The target is an anti-sigma factor antagonist from unclassified Candidatus Rokubacteria.

Target sequence: MEIAVRRESSLIIVDMAGEIDVNAVARIRDTLGDLTKAASPQIVVNLTGATYIDSSGLGILMAARREALKGGGRLALCGMTKDVRMVLELTRLNKFFEIYDDEATARARFT

Starting antibody Fv, numbered sequentially along each chain: VH: EVHLVESGGGLVQPGRSLRLSCAASGFTFSDYSMHWVRQAPGKGLEWVSDIKHDGSKTGYADSVKGRFTVSRDNAKNSLYLQMNSLRGEDTAIYYCAKNLWEGGKGDLTAMDVWGQGTTVTVSS VL: DIQMTQSPILLSASVGDRVTITCRASQSIIEDLNWYQQRTNGSPRLLIYAASILQSGVPSRFSGSGSGTDFTLTINSLQPDDEADYYCQQGYDDDGVTFGAGTRLEIK

Backbone model:
Amino acid sequence: MEIAVRRESSLIIVDMAGEIDVNAVARIRDTLGDLTKAASPQIVVNLTGATYIDSSGLGILMAARREALKGGGRLALCGMTKDVRMVLELTRLNKFFEIYDDEATARARFT
Amino acid sequence: EVHLVESGGGLVQPGRSLRLSCAASGFTFSDYSMHWVRQAPGKGLEWVSDIKHDGSKTGYADSVKGRFTVSRDNAKNSLYLQMNSLRGEDTAIYYCAKNLWEGGKGDLTAMDVWGQGTTVTVSS
Amino acid sequence: DIQMTQSPILLSASVGDRVTITCRASQSIIEDLNWYQQRTNGSPRLLIYAASILQSGVPSRFSGSGSGTDFTLTINSLQPDDEADYYCQQGYDDDGVTFGAGTRLEIK
């Protein structure tokens, strides 16, 4: 599982690739935890490369969204594969996130 | 400043109809889902109806299905509730309320701005 | 419908006290739970949304917690202006919104 952070002024894009599971939680928590401590954090999590997500991965994304909102910011998801999108829909966690088809669409809503 | 002002309440006999209006100002009305919530004298809050920002979907409490119709006119920044076949148990203060999040920002239902309410009394 | 059971129905406390109000959903609503305050003759006011997020303009002595079925609203250092009715509300059910029956908070 790979994470990359791209910064553009006030917009932060976090690319996640591979399996988002219990083994990835510590890295995701550390990365998003630092980013969500900023005032009014504006975060887009790009899931184009994510091949799998489980309850641990969903939990850490929910926690990051909560912290962004508490800081007066927002966290959105984009680029979900069909399998990852299905997991969110079956668990109904999709209703808690701003979700976009791709990064370009997400960036347009953050400007 | 965001404002919602309800109107159209009054005293009516059972079986009659009323149309409530809610005038919105201070925000982009067409971006937000809207709600009707009522409160009978001495009772708690009861959700009545909602409508998506673009009017594409409506919802109703079971107690009003088939009798009440929610609608909106985004050009006039107005929300409506048509209430037909009124009954004594429809007696309440009726509030309109704005959904916290705009369409597409998630689907959580929280109501951040409420009007002052309009009173409907259904009595013989 | 998802039933929202709120307790206590009536709560009496003094200025400066810490009070808690609980809300239980009949099935998991994850964190789609909101809290409202209604003062006498007033309209409802959103306090907390998504179980734990403080609404803008609400004093930090209010907080919310919980997920799944069990939720709490906590008021630290109770003030005279906190005398009101309090309602929880779920927004999870696609078929409709429901409120708890309410808790009346009285200041001694």
């Amino acid at each position: 599982m790979e994470i990359a952070v791209r910064r553009e002024s006030s917009l932060i894009i976090v690319d996640m690739a591979g399996e988002i599971d219990v083994n990835a939680v510590a890295r995701i928590r550390d990365t998003l935890g630092d980013l969500t401590k900023a005032a009014s954090p504006q975060i887009v999590v790009n899931l184009t490369g994510a091949t799998y997500i489980d309850s641990s991965g969903l939990g850490i994304l929910m926690a990051a969204r909560r912290e962004a909102l508490k800081g007066g910011g927002r966290l959105a998801l984009c680029g979900m594969t069909k399998d990852v999108r299905m997991v969110l829909e079956l668990t109904r966690l999709n209703k808690f996130f701003e979700i976009y088809d791709d990064e370009a669409t997400a960036r347009a809503r953050f400007t | 400043e965001v404002h919602l002002v309800e109107s159209g309440g009054g005293l009516v006999q059972p079986g009659r109809s009323l149309r409530l209006s809610c005038a919105a100002s201070g925000f982009t009305f067409s971006d937000y889902s809207m709600h009707w919530v009522r409160q009978a004298p001495g009772k708690g809050l009861e959700w009545v109806s909602d409508i998506k920002h673009d009017g594409s979907k409506t919802g109703y409490a079971d107690s009003v299905k088939g009798r009440f119709t929610v609608s909106r006119d985004n050009a006039k920044n107005s929300l409506y509730l048509q209430m037909n076949s009124l009954r004594g148990e429809d007696t309440a203060i009726y509030y309109c309320a704005k959904n916290l999040w705009e369409g597409g920002k998630g689907d959580l239902t929280a109501m951040d701005v409420w009007g002052q309410g309009t009173t409907v009394t259904v009595s013989s | 419908d998802i039933q929202m059971t709120q307790s206590p129905i009536l709560l009496s406390a003094s200025v400066g006290d810490r009070v808690t109000i609980t809300c239980r959903a009949s099935q998991s609503i994850i964190e789609d739970l909101n809290w409202y305050q209604q003062r006498t003759n007033g309209s409802p006011r959103l306090l907390i949304y998504a179980a734990s997020i403080l609404q803008s303009g609400v004093p930090s002595r209010f907080s919310g917690s919980g997920s799944g079925t069990d939720f709490t609203l906590t008021i630290n250092s109770l003030q005279p202006d906190d005398e009101a009715d309090y309602y929880c509300q779920q927004g999870y059910d696609d078929d409709g919104v429901t409120f708890g029956a309410g808790t009346r908070l009285e200041i001694k």

All structures and outcomes below come from computational prediction, and none has been tested experimentally.

VH G106D, in CDR-H3, is predicted to be harmless. Gly106 only grazes the target's Lys95 and Phe97, and the aspartate adds no more than a faint approach to Glu98. Around Lys95, the contacts are reshuffled: it loses a salt bridge with VL Asp32 and a hydrogen bond to the VL Gly91 backbone, while gaining a salt bridge with VL Asp94 and contact with VH Leu108. These exchanges may roughly cancel. The starting design remains the parent.

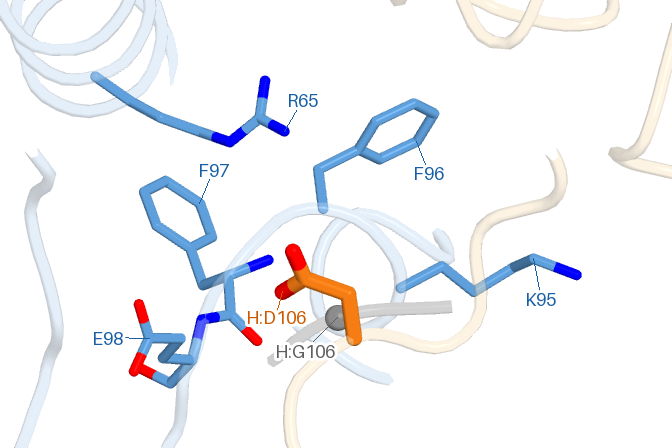
VH G106D beside the target's Arg65 and Lys95 to Glu98, with the old side chain in gray, the new one in orange and target residues in blue. Dashes in these pictures mark polar contacts in a single prediction; some don't hold up in repeat predictions, and the text doesn't count them.

VH L108K, also in CDR-H3, gives a predicted loss. Leu108 rests against the target's Phe96. The lysine keeps that contact and reaches Lys95, but it brings a positive charge close to the target's Arg65. VL Asp94 gains a salt bridge to Lys95, while VL Tyr92 loses contact with it. An uncharged, hydrophobic side chain probably suits this spot better, with an aromatic ring to cover and basic residues nearby. Leu108 stays.

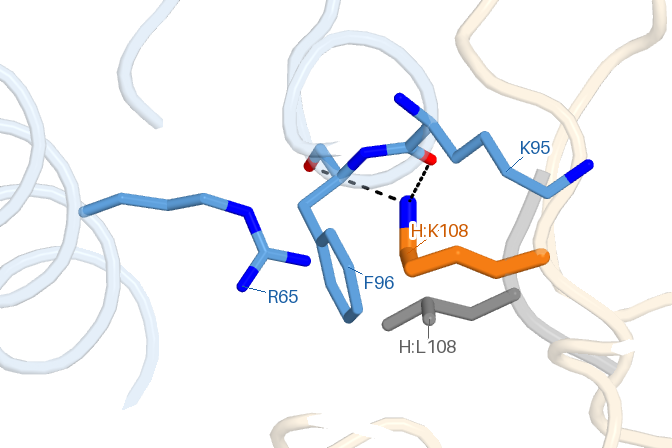
VH L108K with the target's Arg65, Lys95 and Phe96.

VH N99D, at the start of CDR-H3, is predicted to be helpful. Neither asparagine nor aspartate makes a steady contact with the target, so the effect looks indirect, perhaps through the shape or charge of the loop. VL Tyr92 gains a hydrogen bond to the target's Arg92 and contact with Phe96, and VH Leu108 now meets Lys95. In exchange, VL Asp32 and VL Gly91 lose their bonds to Lys95, and VL Ile53 loses contact with Arg66. This mutant becomes the parent.

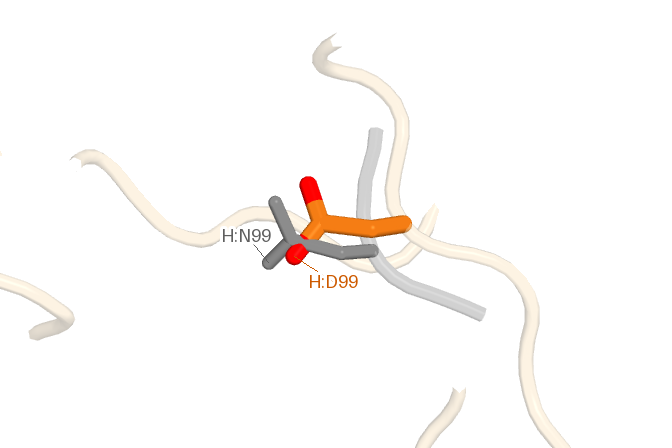
VH N99D, with no target residue near enough to be shown.

VH G106D, repeated on the N99D parent, is predicted to be harmful. Like the glycine, the aspartate only skims the target's Lys95, Phe97 and Glu98, and it adds a marginal touch on Phe96. VL Tyr92 loses its newly gained hydrogen bond to Arg92, which may account for the result. The same mutation made little difference in the starting design, so its effect depends on the background. It is dropped.

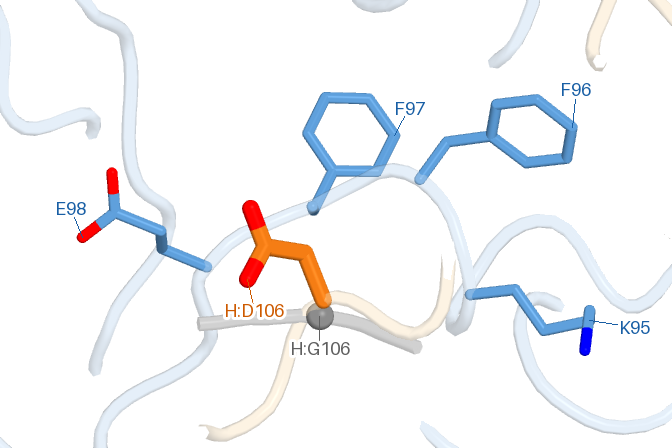
VH G106D on the N99D parent, with the target's Lys95, Phe96, Phe97 and Glu98.

VL I53A, in CDR-L2, brings a large predicted loss. Ile53 lies against Leu69 and Lys70 on a target helix, whereas the smaller alanine reaches only Leu69. The whole pose shifts. VH Trp101 moves onto the target's Phe96, Phe97 and Glu98, while VH Leu108 leaves Lys95, VL Glu31 leaves Met62 and VL Tyr92 loses a hydrogen bond to Arg92. The bulk of isoleucine seems to help hold the Fv in position, and it is retained.

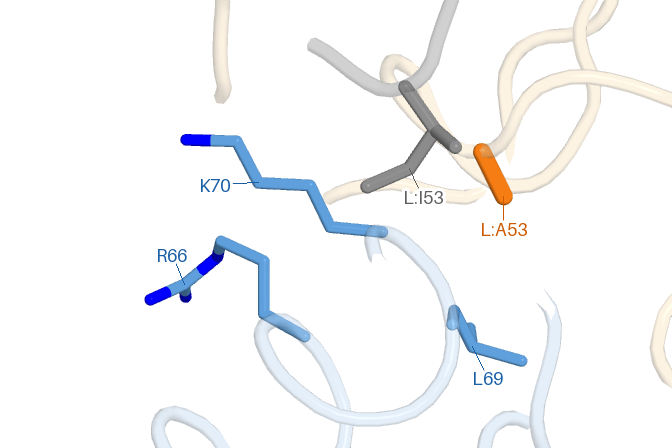
VL I53A facing the target's Arg66, Leu69 and Lys70.

For VH G103P, in CDR-H3, the prediction is neutral. Glycine and proline both have only a glancing contact with the target's Arg109, and no contacts change elsewhere. The loop apparently tolerates a stiffer backbone here without benefiting from it. The parent is unchanged.

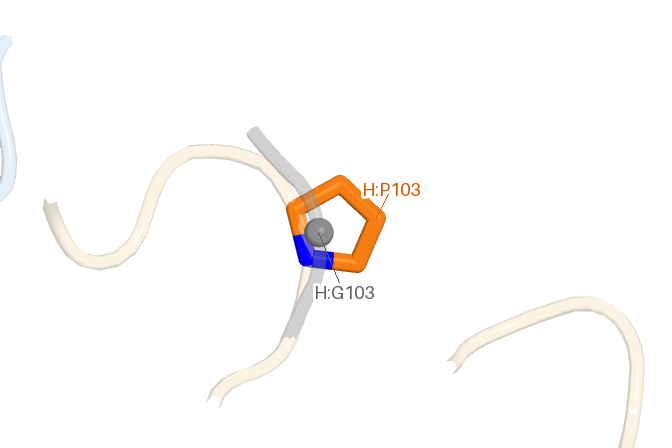
VH G103P, with no target residue within drawing range.

A predicted loss follows from VH E102R, in CDR-H3. In the parent, Glu102 is at the fringe of the target's Arg109. The arginine puts a positive charge near both Arg109 and Arg74, and repulsion is a likely cost. Neighboring VH Lys105 moves away from Arg74 and meets Tyr100 of the target, but this evidently does not compensate. Glu102 is kept.

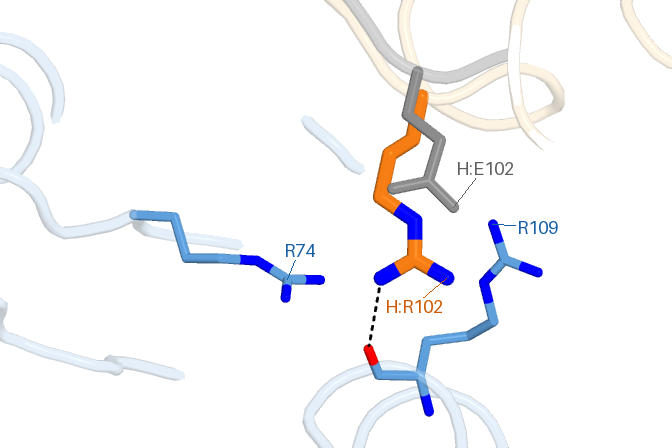
VH E102R with the target's Arg74 and Arg109.

VH K105Y, further along CDR-H3, is predicted to be harmful. Lys105 lies against the target's Glu98, with its charge near Arg74 and Arg109. Tyrosine removes that like-charge pairing and touches both Phe97 and Glu98. However, VH Asp107 loses its salt bridge, backbone hydrogen bond and packing with the target's Lys95. The ring may gain its own contacts at the expense of a more valuable one nearby. The mutation is not carried forward.

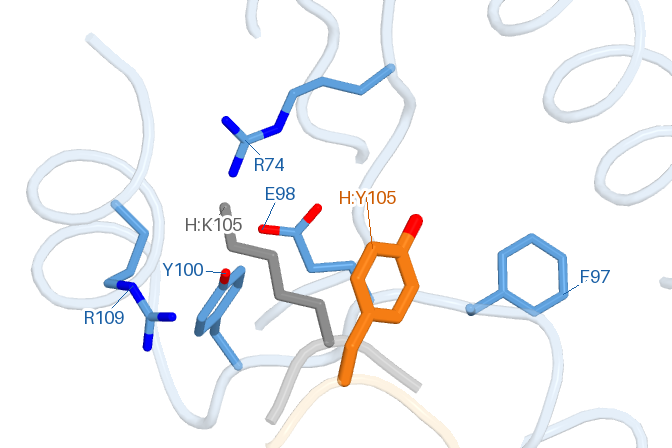
VH K105Y among the target's Arg74, Phe97, Glu98, Tyr100 and Arg109.

VH G106E yields a predicted gain. Where glycine only brushes the target, glutamate settles against Phe97 in a target loop. It does so despite bringing a negative charge near Glu98, and although VL Tyr92 loses a backbone hydrogen bond to Arg92. Aspartate has the same charge and did not help, so the benefit plausibly comes from the extra methylene, which lets the side chain reach the ring. VH N99D/G106E becomes the parent.

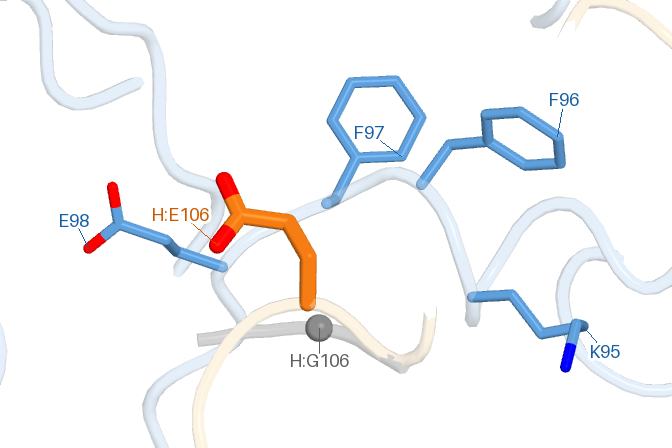
VH G106E with the target's Lys95, Phe96, Phe97 and Glu98.

VH K105E is predicted to be very harmful. The parent's lysine touches the target's Glu98 and sits near the like-charged Arg74. Glutamate forms salt bridges with Arg74 and Arg109, and VH Glu102 also pairs with Arg109, so the contacts alone would suggest an improvement. One possible cost is that the new charge sits beside Glu98, in a loop already rich in acidic residues. The parent keeps Lys105.

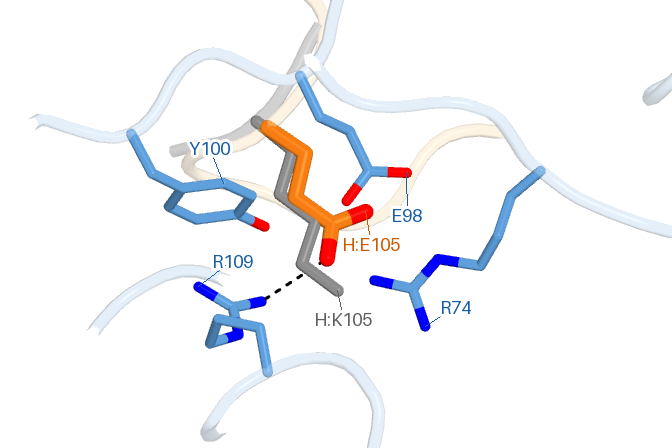
VH K105E near the target's Arg74, Glu98, Tyr100 and Arg109.

Reversing a CDR-H3 charge with VH D107K produces a large predicted loss. Asp107 holds the target's Lys95 through a salt bridge, backbone hydrogen bonding and close packing. Lysine preserves the backbone-to-backbone bond and the packing, but loses the salt bridge and another hydrogen bond. VH Glu106 picks up a salt bridge to Arg65 and contact with Glu98, and VL Tyr92 regains its backbone bond to Arg92. These apparently cannot replace an acidic partner for Lys95, and Asp107 stays.

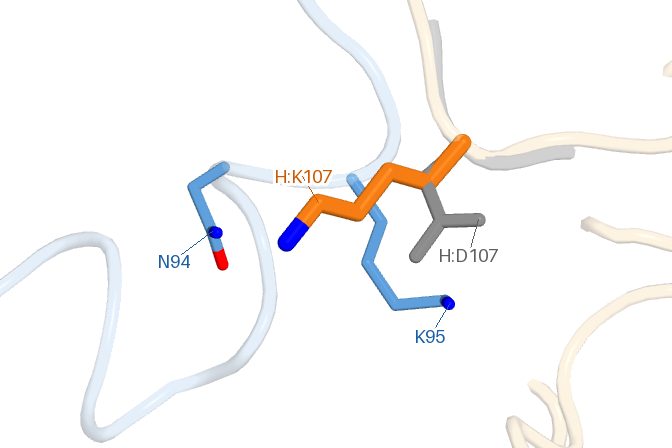
VH D107K with the target's Asn94 and Lys95.

With VH E106Y, the prediction is a loss. Glu106 touches the target's Phe97, while tyrosine spreads across Phe96, Phe97 and Glu98 and removes the like-charge pairing with Glu98. The contacts do not explain why this fares worse. Taken with the aspartate mutants, it suggests that the position prefers length, flexibility and negative charge together. Glu106 remains.

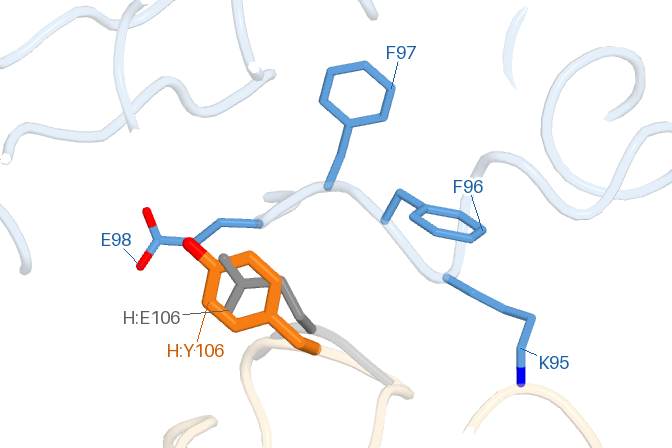
VH E106Y alongside the target's Lys95, Phe96, Phe97 and Glu98.

VH D107I is predicted to be strongly harmful. Isoleucine keeps the backbone-to-backbone bond with the target's Lys95, but has no charge for the salt bridge and leans on Glu98 instead. VL Tyr92 also stops packing against Lys95, though it recovers its backbone bond to Arg92. Since both a positive and a hydrophobic replacement fare badly with the main-chain bond intact, the aspartate's carboxylate is probably what matters. The mutant is set aside.

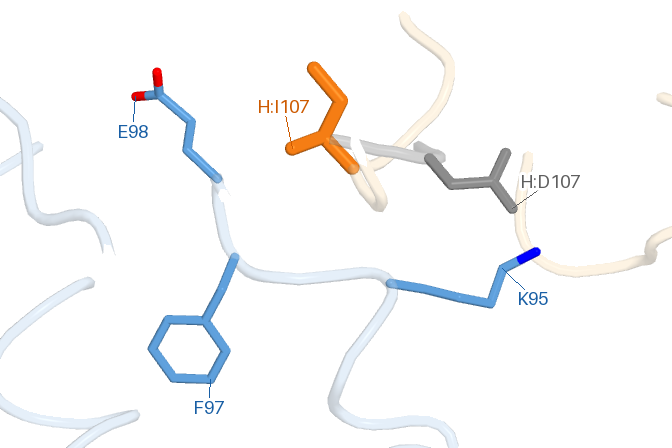
VH D107I with the target's Lys95, Phe97 and Glu98.

VL D32Y, in CDR-L1, leads to a large predicted loss. In the parent, Asp32 sits against the target's Phe96. With tyrosine, the model cannot place the Fv on the target with confidence, so no new contacts can be trusted. The larger ring may simply not fit beside Phe96. The parent stands.

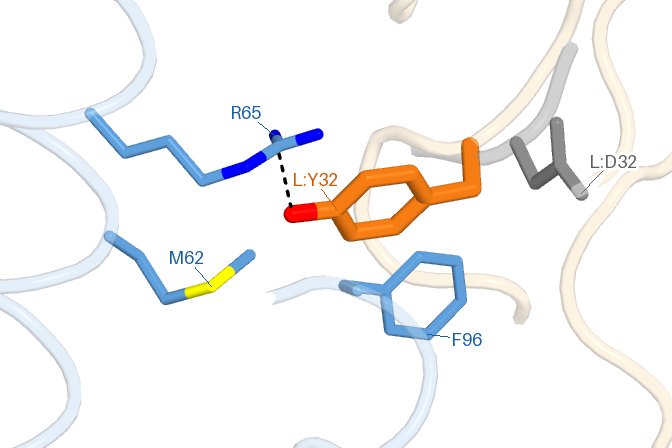
VL D32Y with the target's Met62, Arg65 and Phe96.

VL D32Q is predicted to be very harmful as well. Again the model finds no reliable binding arrangement. Glutamine is polar and smaller than tyrosine, so aromatic bulk cannot be the whole explanation. Both replacements are longer than aspartate and lack its charge, and these mutants do not separate the two effects. Asp32 is retained.

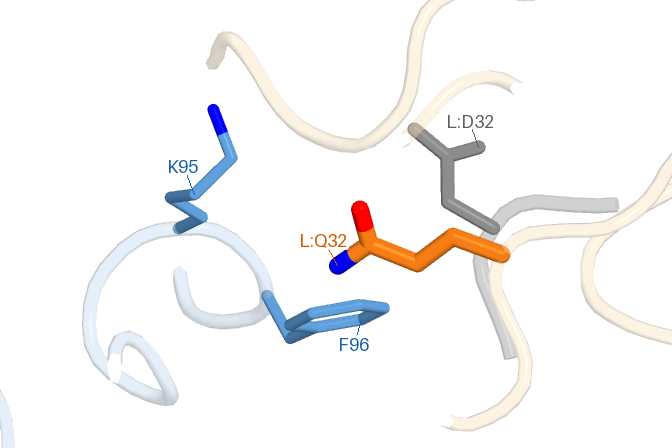
VL D32Q, overlaid on the parent's pose, with the target's Lys95 and Phe96.

VH K105V results in a large predicted loss. Valine still touches the target's Glu98 and removes the positive charge near Arg74. VH Glu106 gains contact with Glu98, and VL Tyr92 gains a backbone bond to Arg92, so the contacts offer no clear cause. Aromatic, acidic and small hydrophobic replacements have all fared worse than lysine, which suggests that its long, positive side chain suits Glu98 or balances the acidic loop. Lys105 stays.

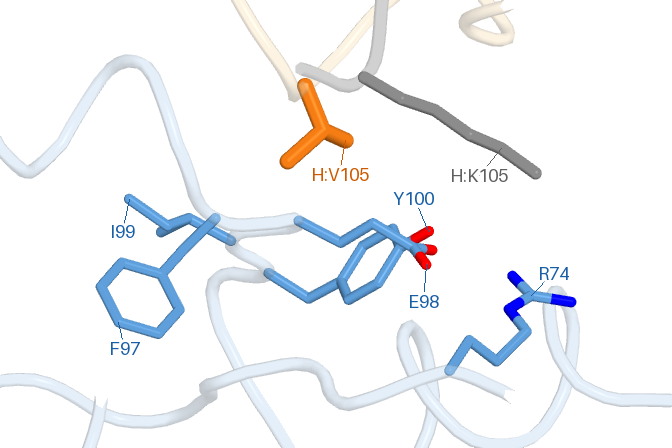
VH K105V with the target's Arg74 and Phe97 to Tyr100.

VH W101F, in CDR-H3, is predicted to be harmful. Trp101 makes only light contact with the target's Arg65 and Leu69, and phenylalanine makes no steady contact at all. Elsewhere, VL Glu31 loses Met62, and VL Tyr92 loses hydrogen bonds to Arg92 and Lys95. The larger indole may help support the arrangement of the surrounding loops. Tryptophan is kept.

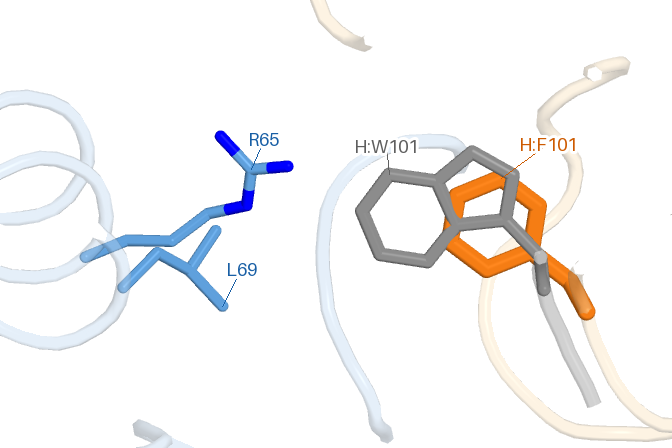
VH W101F with the target's Arg65 and Leu69.

The best design overall is VH N99D/G106E, with VL unchanged. It shows a large predicted gain over the start, and its interface is modelled with confidence.

Final sequence: VH: EVHLVESGGGLVQPGRSLRLSCAASGFTFSDYSMHWVRQAPGKGLEWVSDIKHDGSKTGYADSVKGRFTVSRDNAKNSLYLQMNSLRGEDTAIYYCAKDLWEGGKEDLTAMDVWGQGTTVTVSS VL: DIQMTQSPILLSASVGDRVTITCRASQSIIEDLNWYQQRTNGSPRLLIYAASILQSGVPSRFSGSGSGTDFTLTINSLQPDDEADYYCQQGYDDDGVTFGAGTRLEIK

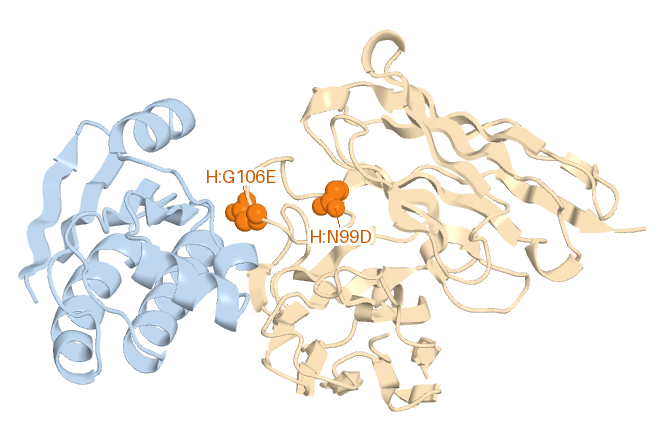
The final complex, with the target in pale blue, the Fv in pale orange and the side chains changed by VH N99D/G106E as orange spheres.

For this target, the predictions favor a binder that surrounds Lys95 and Phe96 and meets the nearby basic residues with acidic side chains. VH Asp107 pairs with Lys95, VL Asp94 with Arg92 and Lys95, and VL Glu31 with Arg65 and Arg66. VH Leu108, VL Ile30, VL Asp32 and VL Tyr92 gather around Phe96, with the tyrosine also hydrogen bonding to Arg92 and Lys95. Of these positions, only VH 107, VH 108 and VL 32 were mutated. They favor an acid, a hydrophobic residue and a short acid, respectively.

Beyond that core, the predictions favor a bulky hydrophobic side chain at VL 53 against Leu69 and Lys70, glutamate at VH 106 against Phe97, and lysine at VH 105 beside Glu98. Aspartate at VH 99 and tryptophan at VH 101 appear to help largely indirectly. The predictions argue against positive charge at VH 102, 107 or 108, smaller side chains at VL 53 or VH 101, and larger, uncharged ones at VL 32. Extra contacts are not enough on their own: salt bridges from VH 105 and tyrosines at VH 105 or 106 all come with predicted losses.